The target was a transposase from Burkholderiaceae.

Target sequence: METSDYDGYTLWGHAILQQEGEGILQPERYAASGTITRGGKLIEASGILGLFDSEEEAHHAGLDWARAWVDAHG

Starting minibinder sequence: SDLSIDEQLEILSERIVKFIPQFSVIKKLDIPLEEKLRRAKKSYKIMLVFLEIMKQLAKENNDKKVKRKYRIFKRHARKFKKKIKKLEKEVNN

Modelled complex:
Amino acid sequence: METSDYDGYTLWGHAILQQEGEGILQPERYAASGTITRGGKLIEASGILGLFDSEEEAHHAGLDWARAWVDAHG
Amino acid sequence: SDLSIDEQLEILSERIVKFIPQFSVIKKLDIPLEEKLRRAKKSYKIMLVFLEIMKQLAKENNDKKVKRKYRIFKRHARKFKKKIKKLEKEVNN
Repeated sequence: METSDYDGYTLWGHAILQQEGEGILQPERYAASGTITRGGKLIEASGILGLFDSEEEAHHAGLDWARAWVDAHG
Repeated sequence: SDLSIDEQLEILSERIVKFIPQFSVIKKLDIPLEEKLRRAKKSYKIMLVFLEIMKQLAKENNDKKVKRKYRIFKRHARKFKKKIKKLEKEVNN
């Protein structure tokens, strides 16, 4: 699942598969980002947190960012 | 935090726009057809969540700009769903 409930917020970890034209010499890459919602409203969103080789890594990076944001602001 | 209507629209739009091309990207991958379907459905589900948030934003604020963007992105989501339905037929045949 791409979400986590934390301290009353819903955290989203996004893994966006990058478009590689040829892809011959480069593996799949995922751009990571996070989103935070509460009660069906947008609270905050990150920019690109990094590029990762797997969907799972990108997903967790987004969630880690979101959790840190809540800890600092919540 | 106190995001303005315009800031919320910008962020929601950016999130939805990132997923619109994902069907084409997924289809190009050298992976099983069933896995393509799973990933496409996941992307579609996320688009629907952010569309619902945008719909609520437009309704609560009676904002014509947000309503217009919502209608545009809803059309993209409908096209995405049609592509998923076609892919489902390919998986089952």

All structures and effects on binding described here were computed, not measured.

## Mutant 1: Phe50Tyr

Phe50, in the binder's second helix, lay against target His14 and Thr35. The Phe50Tyr mutant was predicted to bind worse, and the starting design remained the parent sequence. The mutant could not be placed reliably on the target, so its contacts offered no explanation. The added hydroxyl may have suited this site less well than a plain nonpolar ring.

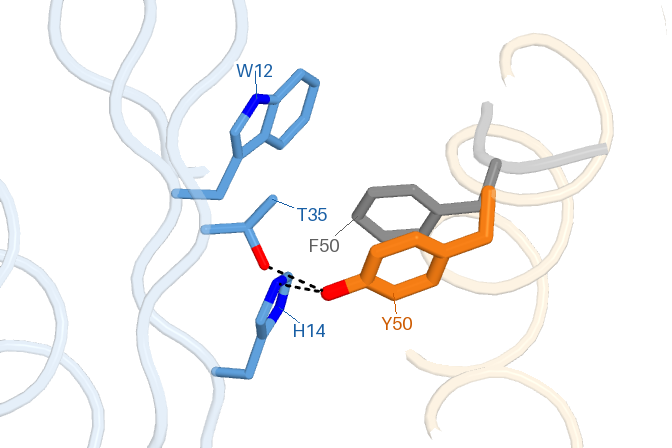
Phe50Tyr with target Trp12, His14 and Thr35, showing the old side chain in gray, the new one in orange and target residues in blue. Dashes in these pictures mark polar contacts in a single prediction; only those that persist from model to model count as bonds in the text.

## Mutant 2: Phe50Asn

Phe50Asn replaced the same ring, next to target His14 and Thr35, with a small amide. This change was expected to hurt greatly and was dropped. The binding geometry was again uncertain, but asparagine probably supplied too little nonpolar surface to stand in for phenylalanine.

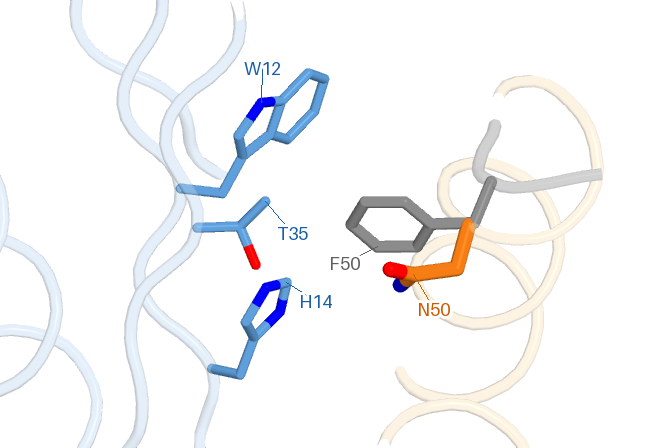
Phe50Asn with target Trp12, His14 and Thr35.

## Mutant 3: Lys18Phe and Gln22Met

Lys18Phe and Gln22Met made the binder's first helix more hydrophobic. Lys18 had only grazed target Ile16 and Ile48, while Gln22 had hydrogen-bonded to the backbone of target Leu17. The pair was predicted to bind worse and was not kept. No dependable model of the complex emerged. Methionine cannot reproduce the amide's hydrogen bond, which may have mattered, but either change could have been responsible.

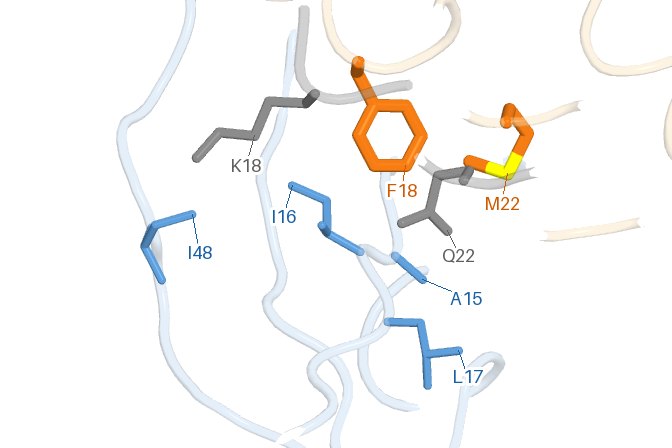
Lys18Phe and Gln22Met with target Ala15, Ile16, Leu17 and Ile48.

## Mutant 4: Arg39Lys and Ile53Leu

Arg39Lys and Ile53Leu were conservative changes in the binder's second helix. Arg39 had formed a salt bridge with target Glu28 and a hydrogen bond with target Tyr30, while Ile53 had scarcely reached target Thr37, Gly40 and Leu42. Predicted to bind better, this mutant became the parent sequence.

Lys39 kept both interactions and added a salt bridge to target Glu55, and Leu53 settled against target Thr37 and Gly40. Elsewhere, binder Leu3 met target Ile43 and binder Val49 met target Met1, while binder Arg15 lost its hydrogen bond to target Thr35. Extra charge pairing and a closer fit of leucine were both plausible contributors, but neither change was tested alone.

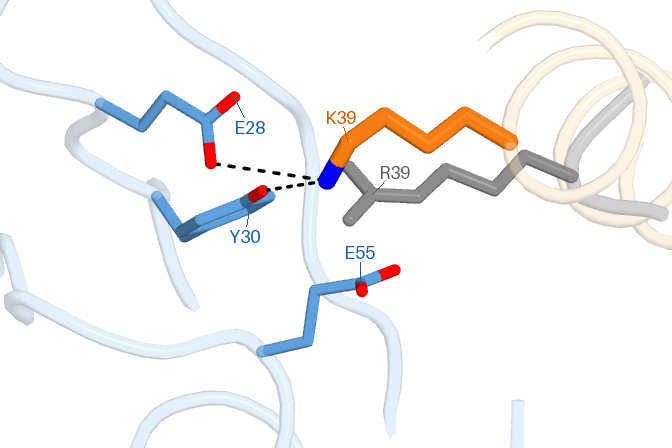
Arg39Lys with target Glu28, Tyr30 and Glu55.

## Mutant 5: Gln22Tyr

Gln22Tyr put an aromatic ring in the first helix, where glutamine had rested on target Leu17 and hydrogen-bonded to its backbone. The mutant was predicted to bind far worse, so Gln22 stayed. Tyrosine preserved both interactions, but binder Val25 lost contact with target Leu17, as did binder Leu3 with target Ile43. The bulkier side chain may have shifted the helix, although these losses did not clearly explain so large an effect.

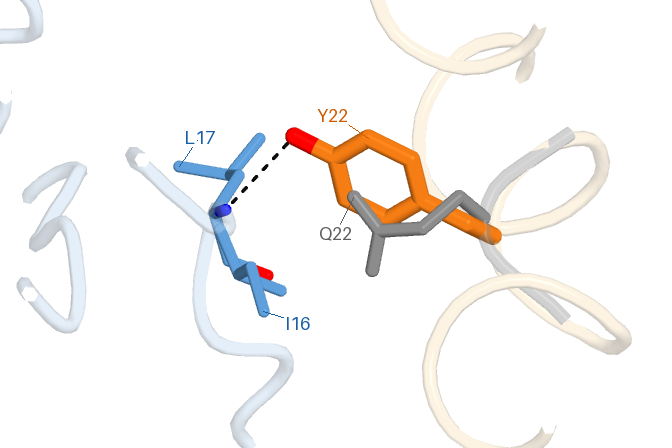
Gln22Tyr with target Ile16 and Leu17.

## Mutant 6: Gln8Glu

Gln8Glu added a negative charge early in the first helix, where glutamine had touched target Leu42. It was expected to hurt and was discarded. Glu8 still touched Leu42, hydrogen-bonded to its backbone and formed a salt bridge with target Lys41, while binder Leu3 lost target Ile43. The cost of drawing a carboxylate out of water may have outweighed the new polar interactions.

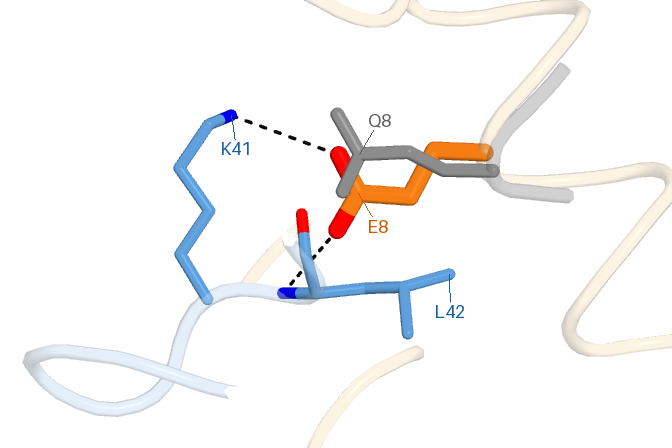
Gln8Glu with target Lys41 and Leu42.

## Mutant 7: Leu3Trp

Leu3Trp enlarged a residue in the binder's N-terminal loop that had leaned on target Leu42 and Ile43. Predicted binding was worse, and leucine was retained. Trp3 kept those contacts and reached target Glu44, and binder Ile46 gained target His14. However, binder Gln8 lost target Leu42, binder Leu53 lost target Gly40, and binder Arg15 lost its hydrogen bond to the backbone of target Gly34. Making room for the indole probably disturbed the fit elsewhere.

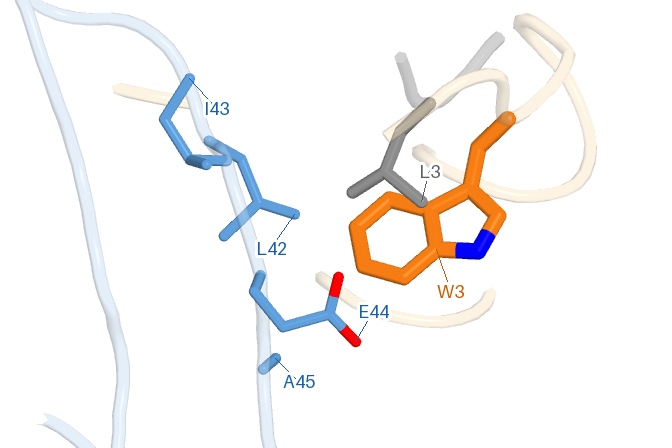
Leu3Trp with target Leu42, Ile43, Glu44 and Ala45.

## Mutant 8: Phe19Ala

Phe19Ala removed a first-helix ring that had covered target Ile16. The mutant was predicted to bind about as well as the parent sequence and was not adopted.

Ala19 touched target His14 instead. Binder Ile11 gained target Ala45, binder Leu53 gained target Lys41, and binder Arg15 recovered its hydrogen bond to target Thr35. In exchange, binder Val25 lost target Gln19, binder Val49 lost target Met1, and the salt bridge from binder Lys39 to target Glu28 opened. The binder seemed to have resettled with gains and losses roughly in balance.

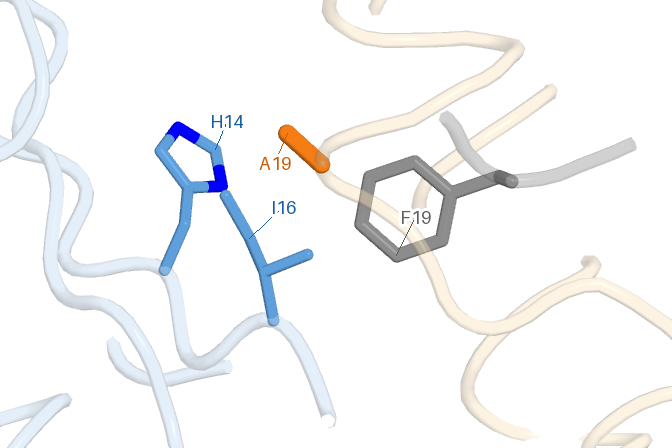
Phe19Ala with target His14 and Ile16, with the old binder overlaid on the new pose.

## Mutant 9: Ile46Ala

Ile46Ala trimmed a second-helix side chain that had contacted target Met1. The change was expected to help and entered the parent sequence. Ala46 still touched Met1, and the contacts did not explain the gain. Alanine favors helices more than the β-branched isoleucine does, and its smaller size may also have eased crowding.

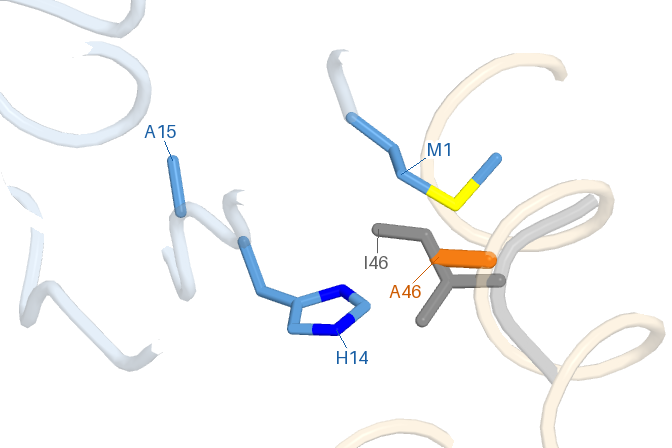
Ile46Ala with target Met1, His14 and Ala15.

## Mutant 10: Phe50Tyr

Phe50Tyr was tried in the updated parent sequence, where Phe50 still sat against target His14 and Thr35. It was again predicted to bind worse and was set aside. This time the model showed Tyr50 touching both residues and hydrogen-bonding to each. Those bonds may not have repaid the cost of removing water from the hydroxyl, consistent with the earlier polar replacements here.

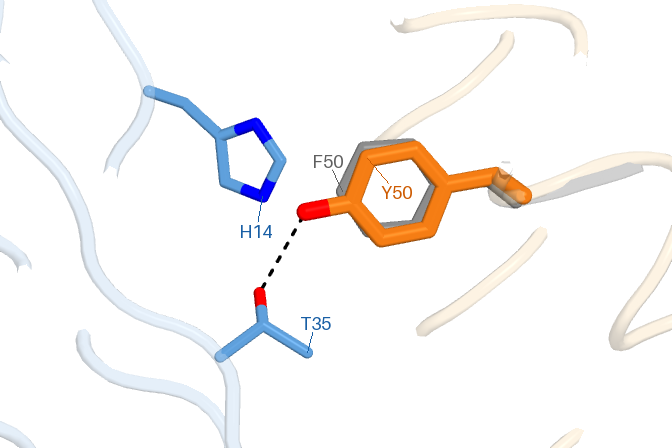
Phe50Tyr with target His14 and Thr35.

## Mutant 11: Ile26Lys and Phe50Ala

Ile26Lys put a charge at a first-helix position that had brushed target Leu17, and Phe50Ala removed the ring facing target His14 and Thr35. Together they were expected to hurt severely, and neither was carried forward. The mutant's position on the target was uncertain. Losing the ring was a likely cause, given the other changes at position 50, but Lys26 could also have contributed.

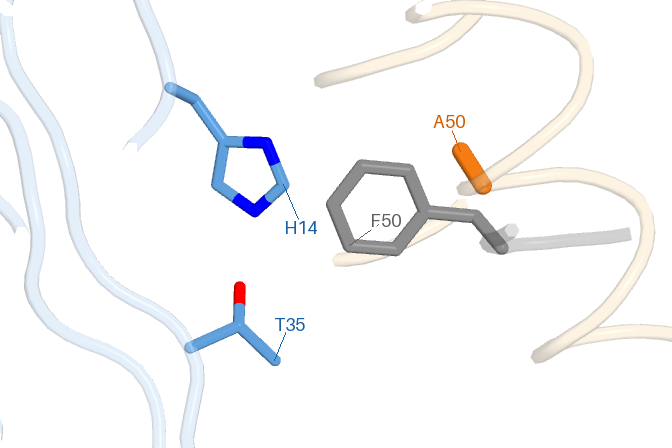
Phe50Ala with target His14 and Thr35.

## Mutant 12: Leu29Arg

Leu29Arg altered the loop between the binder's first two helices, where leucine had contacted target Leu17 and Glu28. Predicted binding was essentially unchanged, and the parent sequence kept Leu29. Arg29 stayed against Leu17 but lost Glu28, forming no salt bridge despite their opposite charges. Its aliphatic stem may have done much of leucine's job.

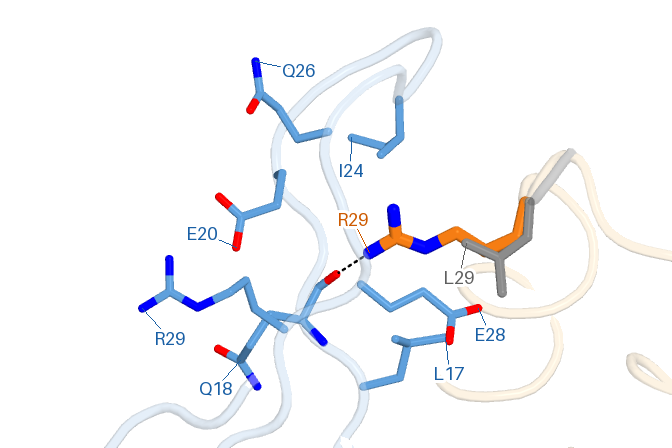
Leu29Arg with nearby target residues, including Leu17, Glu20 and Glu28.

## Mutant 13: Lys45Gln

Lys45Gln removed a positive charge from the second helix, at a position with only glancing contact to target Met1. The change was expected to be neutral and was not retained. Gln45 was just as marginal to the interface, which probably explained the lack of effect.

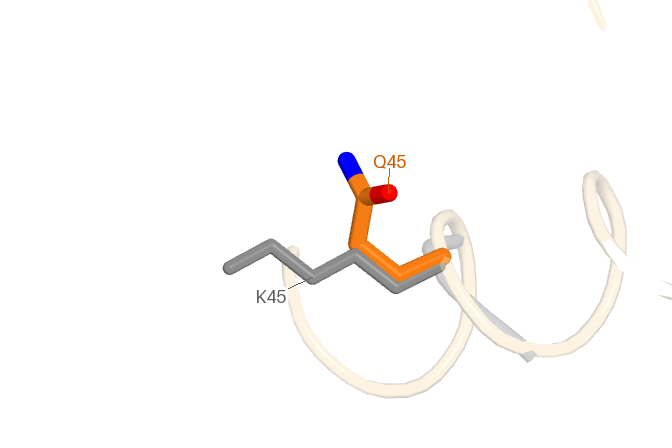
Lys45Gln, with no target residue close enough to be drawn.

## Mutant 14: Lys42Val

Lys42Val put a short hydrophobic side chain in the second helix, replacing a lysine that by then only skimmed target Glu55. This mutant was predicted to bind better and took over as the parent sequence. Val42 nestled against target Met1, so a nonpolar contact had apparently replaced a charge that was contributing little. The predicted gain came even though binder Glu35 now lay near the like-charged target Glu55.

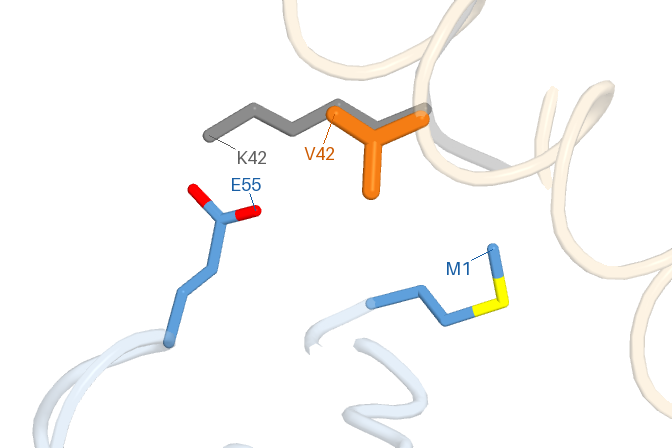
Lys42Val with target Met1 and Glu55.

## Mutant 15: Ala46Ile

Ala46Ile restored the binder's original residue where alanine had been touching target Met1. The reversal was expected to hurt, so alanine remained. Ile46 contacted Met1, but binder Val42, one helical turn away, no longer did. The two side chains may have competed for space, though alanine had also been favored before Val42 was present, suggesting a more general advantage of small size or helix propensity.

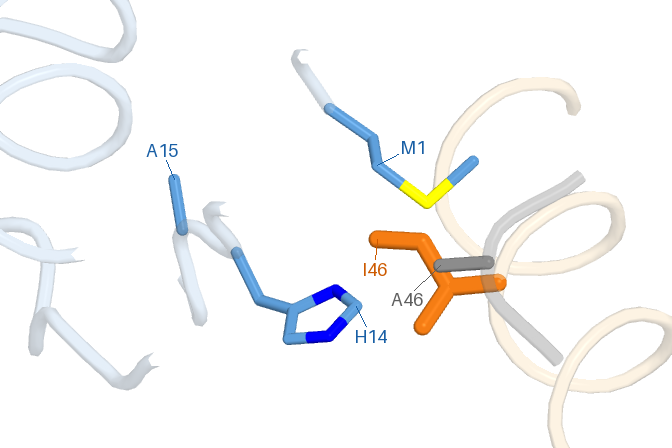
Ala46Ile with target Met1, His14 and Ala15.

## Mutant 16: Arg15Met and Lys45Glu

Arg15Met removed a charge from the first helix, and Lys45Glu reversed one in the second. Arg15 had hydrogen-bonded to target Ser33 and to the backbones of target Gly34 and Ser46, while Lys45 had hardly reached target Met1. The double mutant was predicted to bind better, and both changes were kept.

Met15 made only light contact with target His14, Ile16 and Ser33, but binder Lys18 now lay against target Ile16 and Ile48. Binder Lys39 lost its salt bridge to target Glu28, and binder Ala46 lost target Met1. Removing arginine may have spared the cost of burying a charge and let the helix resettle. Because neither change was made alone, a role for Glu45 could not be excluded.

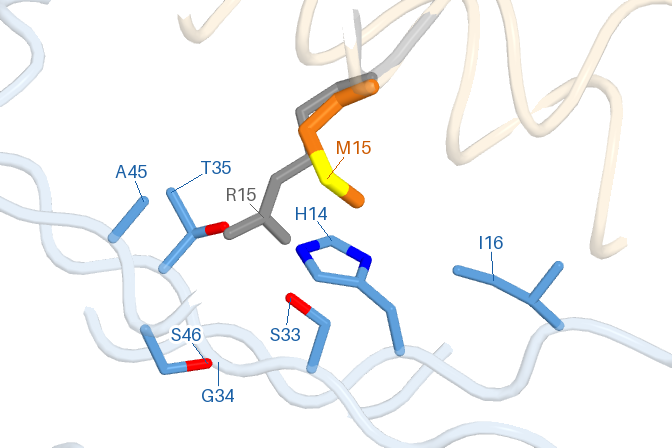
Arg15Met with nearby target residues, including His14, Ile16, Ser33, Gly34 and Ser46.

## The resulting design

Mutant 16 was the best design overall, carrying Arg15Met, Arg39Lys, Lys42Val, Lys45Glu, Ile46Ala and Ile53Leu. It was predicted to bind far better than the starting design, and its interface was modelled with confidence.

Final sequence: SDLSIDEQLEILSEMIVKFIPQFSVIKKLDIPLEEKLRKAKVSYEAMLVFLELMKQLAKENNDKKVKRKYRIFKRHARKFKKKIKKLEKEVNN

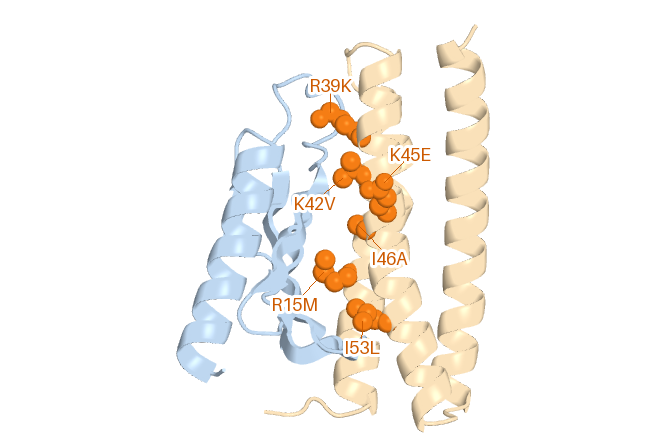
The final complex, with the target in pale blue, the binder in pale orange and side chains that differ from the start as orange spheres.

## What the predictions favored

Along the binder's first helix and adjoining loops, the favored design made mostly nonpolar contacts. Leu3, Gln8, Ile11 and Leu12 gathered around target Leu42, and binder Lys18 and Phe19 covered target Ile16. Binder Gln22, Val25 and Leu29 met target Leu17, with glutamine supplying a backbone hydrogen bond without much bulk. Binder positions 19 and 29 each tolerated a very different side chain, and Met15 was favored when paired with Glu45.

On the second helix, the predictions favored phenylalanine at position 50, against target His14 and Thr35, over every replacement tried. They also preferred small nonpolar residues, Val42 and Ala46, near target Met1, while binder Val49 touched target Met1 and Trp12. Binder Arg38 and Lys39 supplied positive charge to target Glu55, and Lys39 was favored together with Leu53, which reached target Thr37, Gly40 and Lys41.

The changes to avoid, by these predictions, were polar or small replacements for binder Phe50, large aromatics at positions 3 and 22, glutamate at position 8 and isoleucine at position 46. Added hydrogen bonds and salt bridges did not reliably improve predicted binding, and side chains that fitted without displacing their neighbors appeared to matter more.